Client: The target is a bacterial C_GCAxxG_C_C family protein, with this sequence: MESKIREAVDKKISGKYNCAQAVACSYADVVQSDEDALYNAAAAFGAGMGCMEGTCGAIVGAGIVLGLKYKDKARAMKALKQVLLAFKQRNGCTICKQLKGLETKKVVRECNDCVADAAEFLENVLTAE

The starting minibinder is: LRALARRLVQEDSADSFEALEELLRASTDEDSIVEIAQTVFALENYTYISAVFDFLSNVPKPSRERIKPRIGF

Co-folded model of the target and the binder:
């Protein structure tokens, strides 16, 4: 599988995709899905589910890809757990407001870097034997 | 600039959210970005606060690092 990490970041930078859409839409070919379907399925999960209280949208986007890839709830949940835990190990947190340092006043990870991280960890799971 | 940003956040519609994103993208200088961001943070609407962080991720790192302390980060 050719890496889509740069494509996901470029989608995010364009301003036309939120974090969840940027990750999910970049893997449309991998899951043999229409990009518009992924765009709309991921739409609500940007900005920490619209209020910074939710899980980073890039991680949610990865979950949408894994669900469509595996079409099996147990496999998809196990795979997303690996993505989430790797993300947490690198960044220390997974919740949007924590990553942006809303309470601590210290940004932990910028939005575009979160997109790159989630895409990287998604690809690690997708390519594992 | 502050008055416009305040009005958009207080309206809190889909159109006003998109308009705020456009206002940030159209900002050509660090002072304007700081004014918008300070206004948004003061209104404590996390949807709009997230749009500021999203926009700042696209700002070149030297400029972003100058802006962050001016908005409290």
């Amino acid at each position: 599988m050719e890496s889509k990490i740069r494509e996901a970041v470029d989608k995010k930078i364009s301003g036309k995709y939120n974090c969840a859409q940027a990750v999910a839409c970049s893997y449309a070919d991998v899951v043999q899905s229409d990009e518009d379907a992924l765009y709309n399925a991921a739409a609500a999960f940007g900005a920490g589910m619209g209020c910074m209280e939710g899980t980073c949208g890039a991680i949610v986007g990865a979950g949408i890809v894994l669900g469509l890839k595996y079409k099996d709830k147990a496999r998809a949940m196990k795979a997303l757990k690996q993505v989430l835990l790797a993300f947490k190990q690198r960044n220390g947190c997974t919740i949007c407001k924590q990553l942006k340092g809303l309470e601590t006043k210290k940004v932990v990870r910028e939005c575009n870097d979160c997109v790159a991280d989630a895409a990287e960890f998604l690809e690690n799971v997708l390519t594992a034997e | 600039l502050r008055a416009l940003a305040r009005r958009l956040v207080q309206e809190d519609s889909a159109d006003s959210f998109e308009a705020l994103e456009e206002l940030l993208r159209a900002s050509t200088d660090e002072d304007s970005i700081v004014e918008i961001a300070q206004t948004v943070f003061a209104l404590e609407n996390y949807t709009y606060i997230s749009a500021v962080f999203d926009f700042l991720s696209n700002v070149p790192k030297p400029s972003r690092e100058r802006i962050k302390p001016r908005i409290g980060f």

Consultant: Every structure and binding outcome here is a computational prediction, not an assay result.

Client: What does the first trial, S57→Y on the binder, do?

Consultant: Computed binding goes down sharply. S57, on the binder's fourth helix, nestles against target C111 and N112 and hydrogen-bonds to both. Tyrosine yields no reliable bound structure, perhaps because its ring cannot fit there. The starting design remains the current lead.

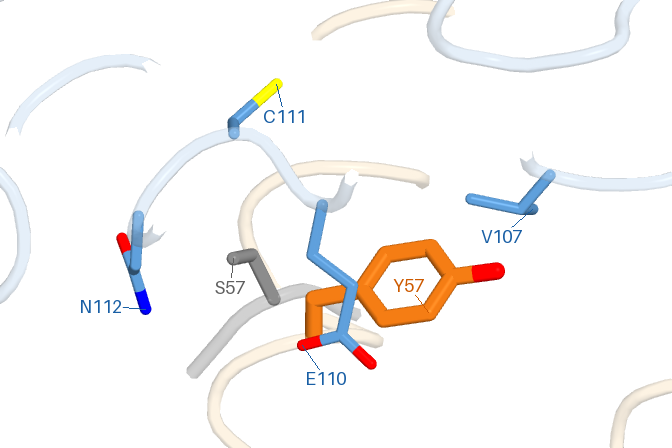
Binder S57→Y near target C111 and N112, with the old side chain gray, the new one orange and target residues blue. Throughout, dashed lines are the polar contacts of just the one model drawn; the discussion ignores those that don't recur across predictions.

Client: And S57→E/K68→Y?

Consultant: Computed binding goes down, and the pair is dropped. It alters both the hydrogen-bonding serine and a fifth-helix lysine that touches target V107 and forms a salt bridge with E110. The binder's placement becomes uncertain, and neither replacement can be blamed separately.

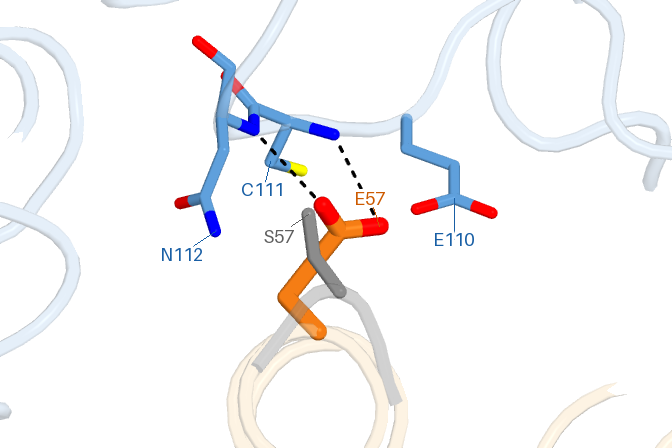
Binder S57→E beside target E110, C111 and N112.

Client: What about F73→D?

Consultant: It sends computed binding far down. F73, in the binder's terminal loop, rests against target L102 and K105. Aspartate gives no trustworthy complex, plausibly because a small charged group cannot replace that nonpolar surface. F73 stays.

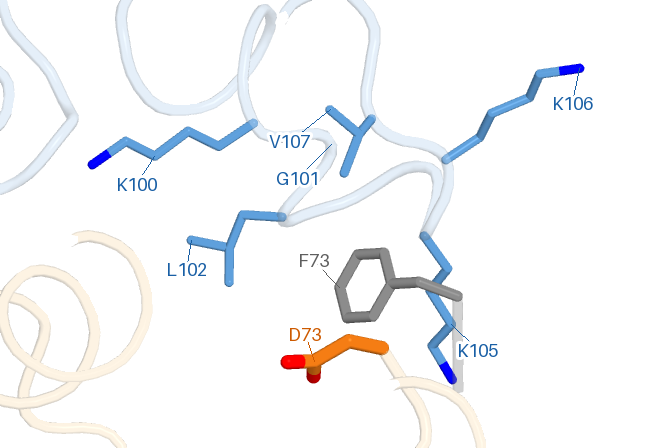
Binder F73→D near target L102 and K105.

Client: How does F73→L compare with the current lead?

Consultant: Computed binding again goes down steeply, so it is discarded. Leucine is hydrophobic, yet the binder cannot be placed with confidence. Target L102 and K105 seem to need the ring's size or flat shape.

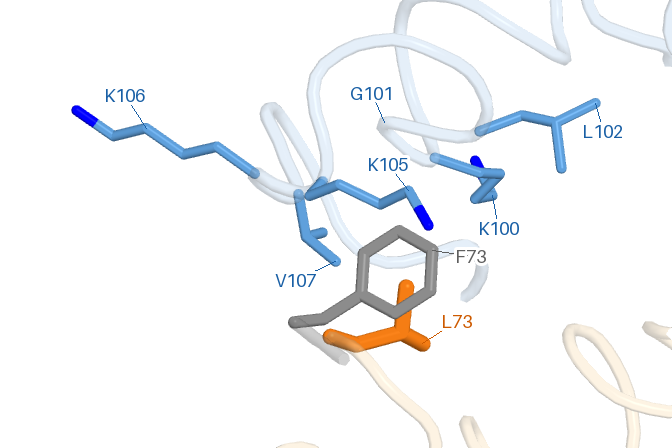
Binder F73→L near target L102 and K105.

Client: What happens with S57→T?

Consultant: Computed binding goes down, and serine stays. Threonine keeps a hydroxyl but produces no dependable complex. Even one extra methyl may crowd the hydrogen bonds to target C111 and N112.

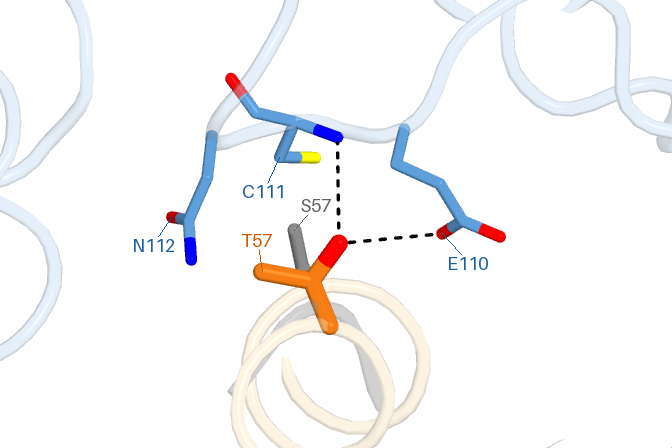
Binder S57→T beside target C111 and N112.

Client: And S50→F?

Consultant: Computed binding goes up sharply, making this the current lead. The serine, on the fourth helix, touches target A47 and M52. Phenylalanine keeps both and also reaches C96 and C111, apparently filling a nonpolar hollow that serine leaves open.

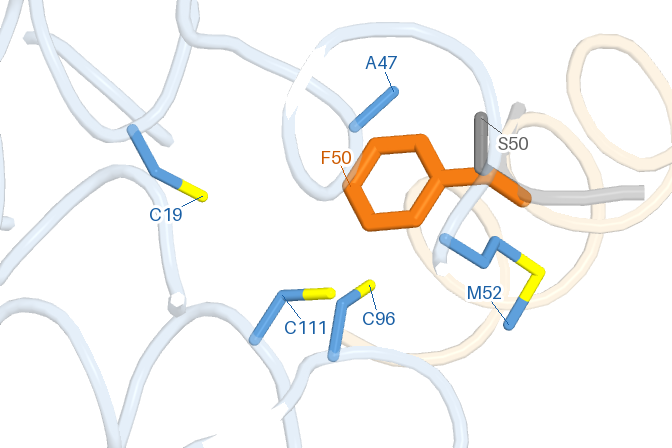
Binder S50→F among target A47, M52, C96 and C111.

Client: What comes of L20→F/F53→H?

Consultant: Computed binding goes down, so neither is kept. Binder position 20, on the second helix, makes no consistent target contact either way. F53, on the fourth, lies against target M52 and K100; histidine retains only K100, while binder I49 picks up target L102. Losing M52 may matter, but the trial does not separate the replacements.

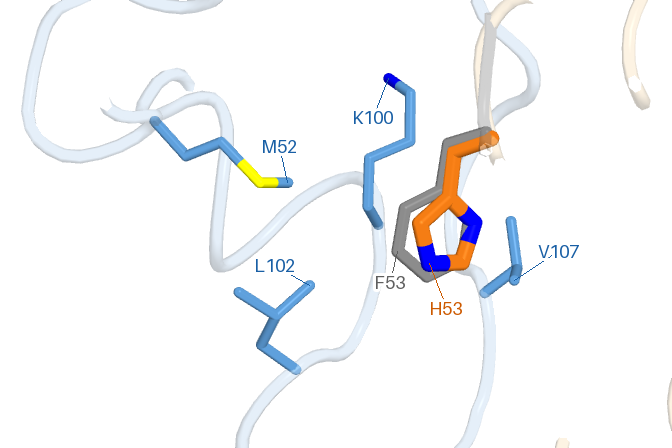
Binder F53→H near target M52 and K100.

Client: How does D54→Y fare?

Consultant: Computed binding holds about level, and the current lead stands. This fourth-helix aspartate forms a salt bridge with target K12. Tyrosine instead hydrogen-bonds to the backbone of K12 and Y17 and leans on K12 and G15. Binder R25, F53 and N58 also gain contacts, but the gains may merely offset the lost charge pair.

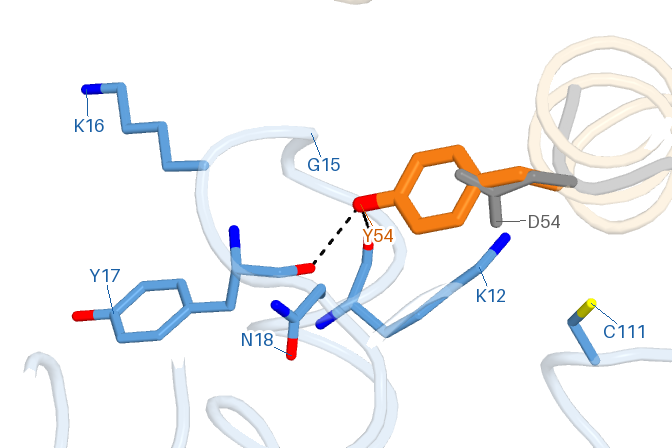
Binder D54→Y near target K12, G15 and Y17.

Client: What does F50→L do?

Consultant: Computed binding goes down a long way, so F50 stays. Its ring spans target A47, M52, C96 and C111, whereas leucine leaves no convincing bound arrangement. As serine also does worse, the hollow seems to favor a broad aromatic side chain.

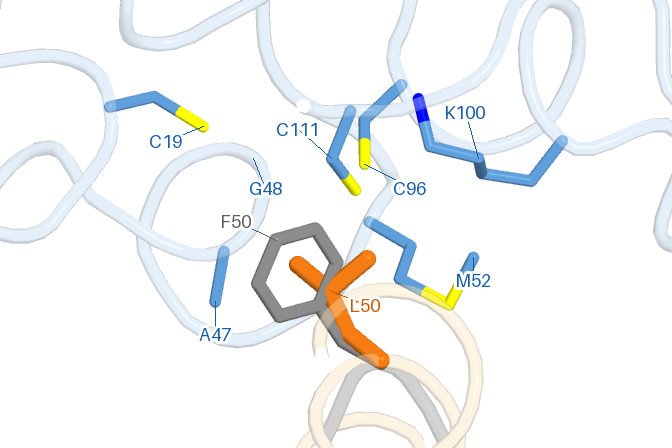
Binder F50→L among target A47, M52, C96 and C111.

Client: And F53→L?

Consultant: Down goes computed binding, and F53 is retained. Leucine only grazes target M52 and K100. Binder D54 gains contact with target C111, but binder F73 loses L102. Together with the histidine variant, this suggests that a large nonpolar ring best covers M52.

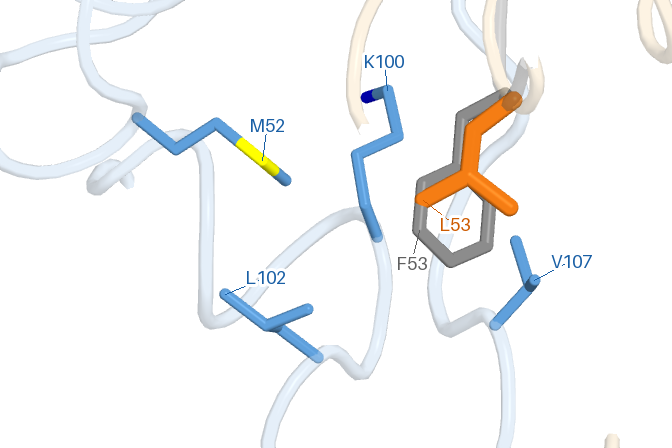
Binder F53→L near target M52, K100 and L102.

Client: What is the effect of R64→E?

Consultant: Computed binding goes down heavily, and it is rejected. R64, on the fifth helix, lies against target E110 in a salt bridge. Glutamate puts two negative charges together, which probably repel. Binder K61 pairs with E110 instead, but binder N58 loses its hydrogen bond to target I13, and binder K68 leaves target V107.

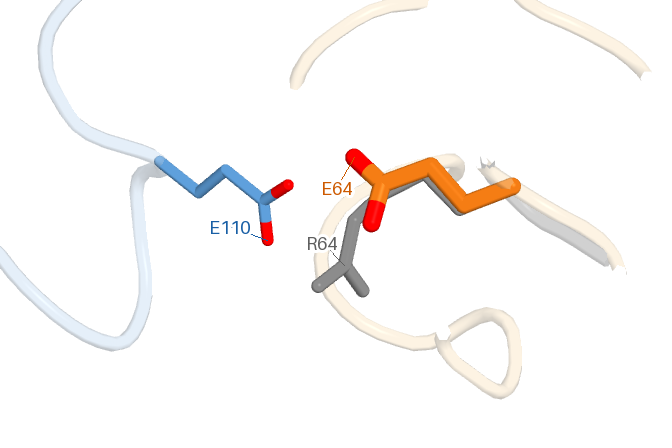
Binder R64→E beside target E110.

Client: What about K68→Y alone?

Consultant: Computed binding goes up, and this becomes the current lead. Tyrosine gives up the salt bridge to target E110 but lies against both V107 and E110, hydrogen-bonding to the latter. Binder E65 also no longer sits near the like-charged E110. The ring probably covers this patch better, while its hydroxyl suits the carboxylate.

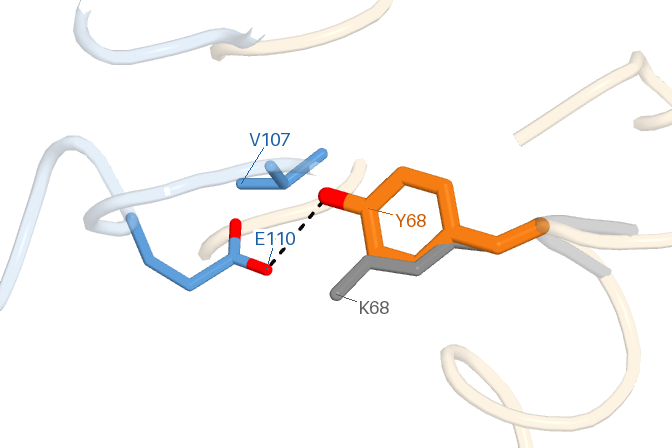
Binder K68→Y beside target V107 and E110.

Client: How does Y46→H/Y68→N turn out?

Consultant: It takes computed binding far down, and both tyrosines stay. On the fourth helix, H46 keeps the tyrosine's contacts with target C51, M52 and L102 and adds a hydrogen bond to the C51 backbone. N68 loses target E110 and hardly reaches V107. That makes position 68 the likelier cause, though neither replacement is tested alone.

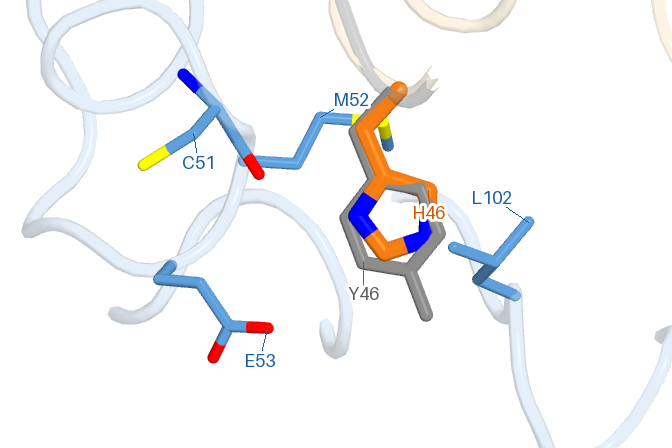
Binder Y46→H near target C51, M52 and L102.

Client: And I49→M/D54→Y?

Consultant: Computed binding goes up, and both join the current lead. I49, on the fourth helix, sits against target M52, while methionine just brushes M52 and L102. Y54 again trades the salt bridge for contacts with target K12, G15 and Y17, and binder N58 gains a hydrogen bond to K12. D54→Y alone makes little difference on an earlier lead, so the contacts do not settle where the gain comes from.

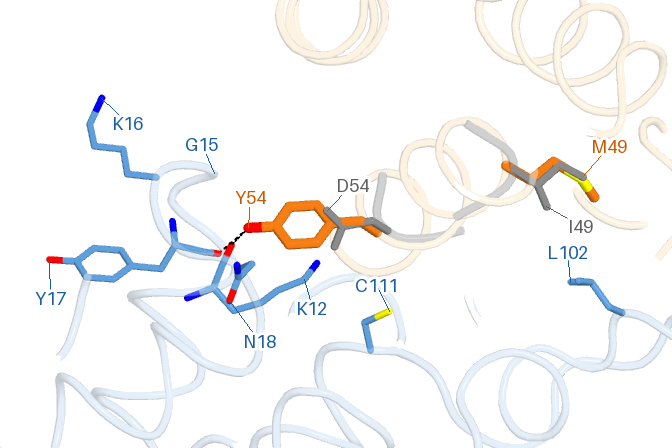
Binder I49→M/D54→Y with target K12, G15, Y17 and L102.

Client: What happens with S57→L?

Consultant: Computed binding goes down drastically, so S57 stays. Leucine has no hydroxyl for target C111 and N112, and no credible complex emerges. Every replacement tried here is larger than serine, which points to a tight space.

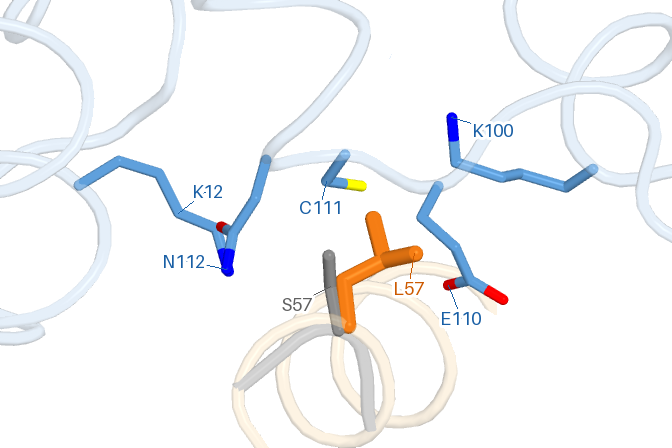
Binder S57→L, overlaid on the earlier design's pose, near target C111 and N112.

Client: And R64→K?

Consultant: The charge is unchanged, yet computed binding goes down sharply, and R64 is kept. With lysine, the binding position is unresolved. Target E110 may need arginine's longer reach and flat, multiply hydrogen-bonding tip.

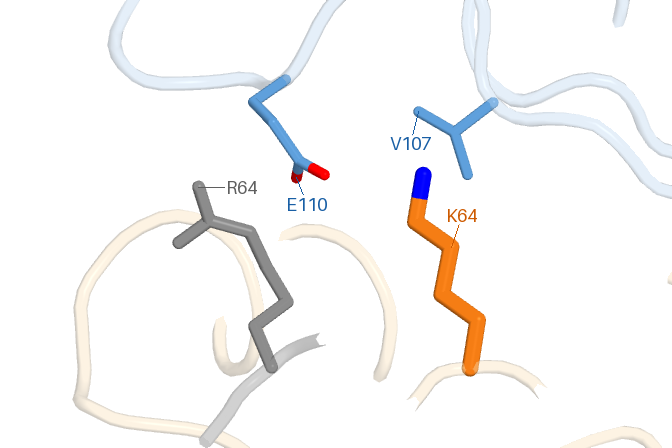
Binder R64→K, overlaid on the earlier design's pose, near target V107 and E110.

Client: What does Y54→N do?

Consultant: Computed binding goes down, leaving Y54 in place. Asparagine hydrogen-bonds to target K12 but loses G15 and Y17, and binder N58 loses its bond to K12. Lacking both tyrosine's reach and aspartate's charge, it probably offers this site too little.

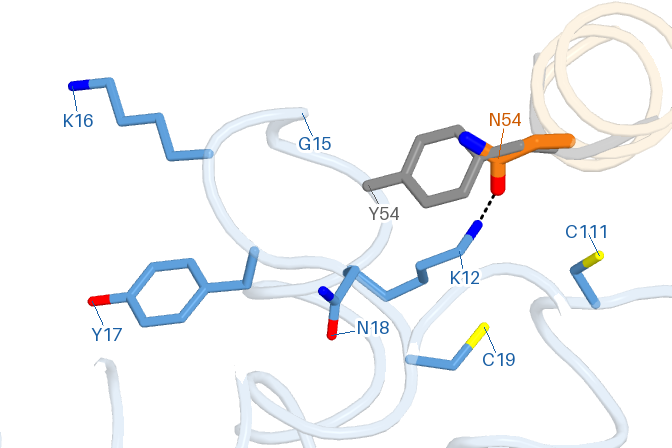
Binder Y54→N near target K12, G15 and Y17.

Client: Which design is best overall?

Consultant: The one carrying I49→M/S50→F/D54→Y/K68→Y. Its computed binding is far above the start's, and its interface is predicted with confidence. Its sequence is: LRALARRLVQEDSADSFEALEELLRASTDEDSIVEIAQTVFALENYTYMFAVFYFLSNVPKPSRERIYPRIGF

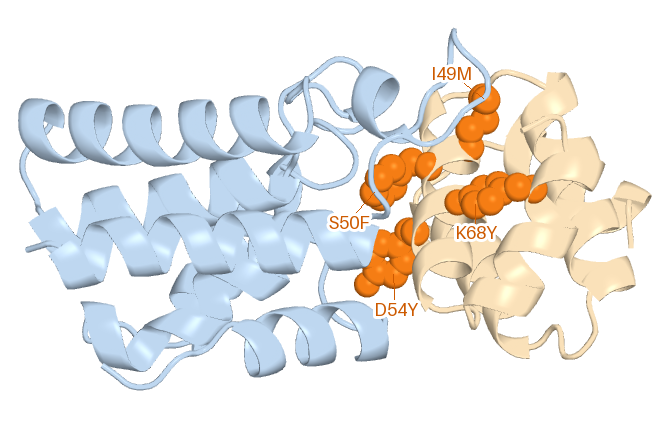
The final complex, with the target pale blue, the binder pale orange and side chains that differ from the start as orange spheres.

Client: What does this target want from a binder?

Consultant: The predictions favor a row of aromatic rings on the binder's fourth helix. F50, the largest single gain, reaches target A47, M52, C96 and C111, while Y46 and F53 also cover M52 and L102. Y54, paired with M49, does well along target K12, G15 and Y17. On the same helix, a small serine at 57 suits target C111 and N112. Binder T47 and N58 add hydrogen bonds, though neither is varied.

Beyond that helix, the predictions favor arginine at binder position 64 for target E110, tyrosine at 68 for V107 and E110, and phenylalanine at 73 for L102 and K105. They argue against enlarging S57, putting a negative charge at 64 or 73, or assuming that similar residues are interchangeable: leucine for any of these phenylalanines, threonine for S57 and lysine for R64 all send computed binding down.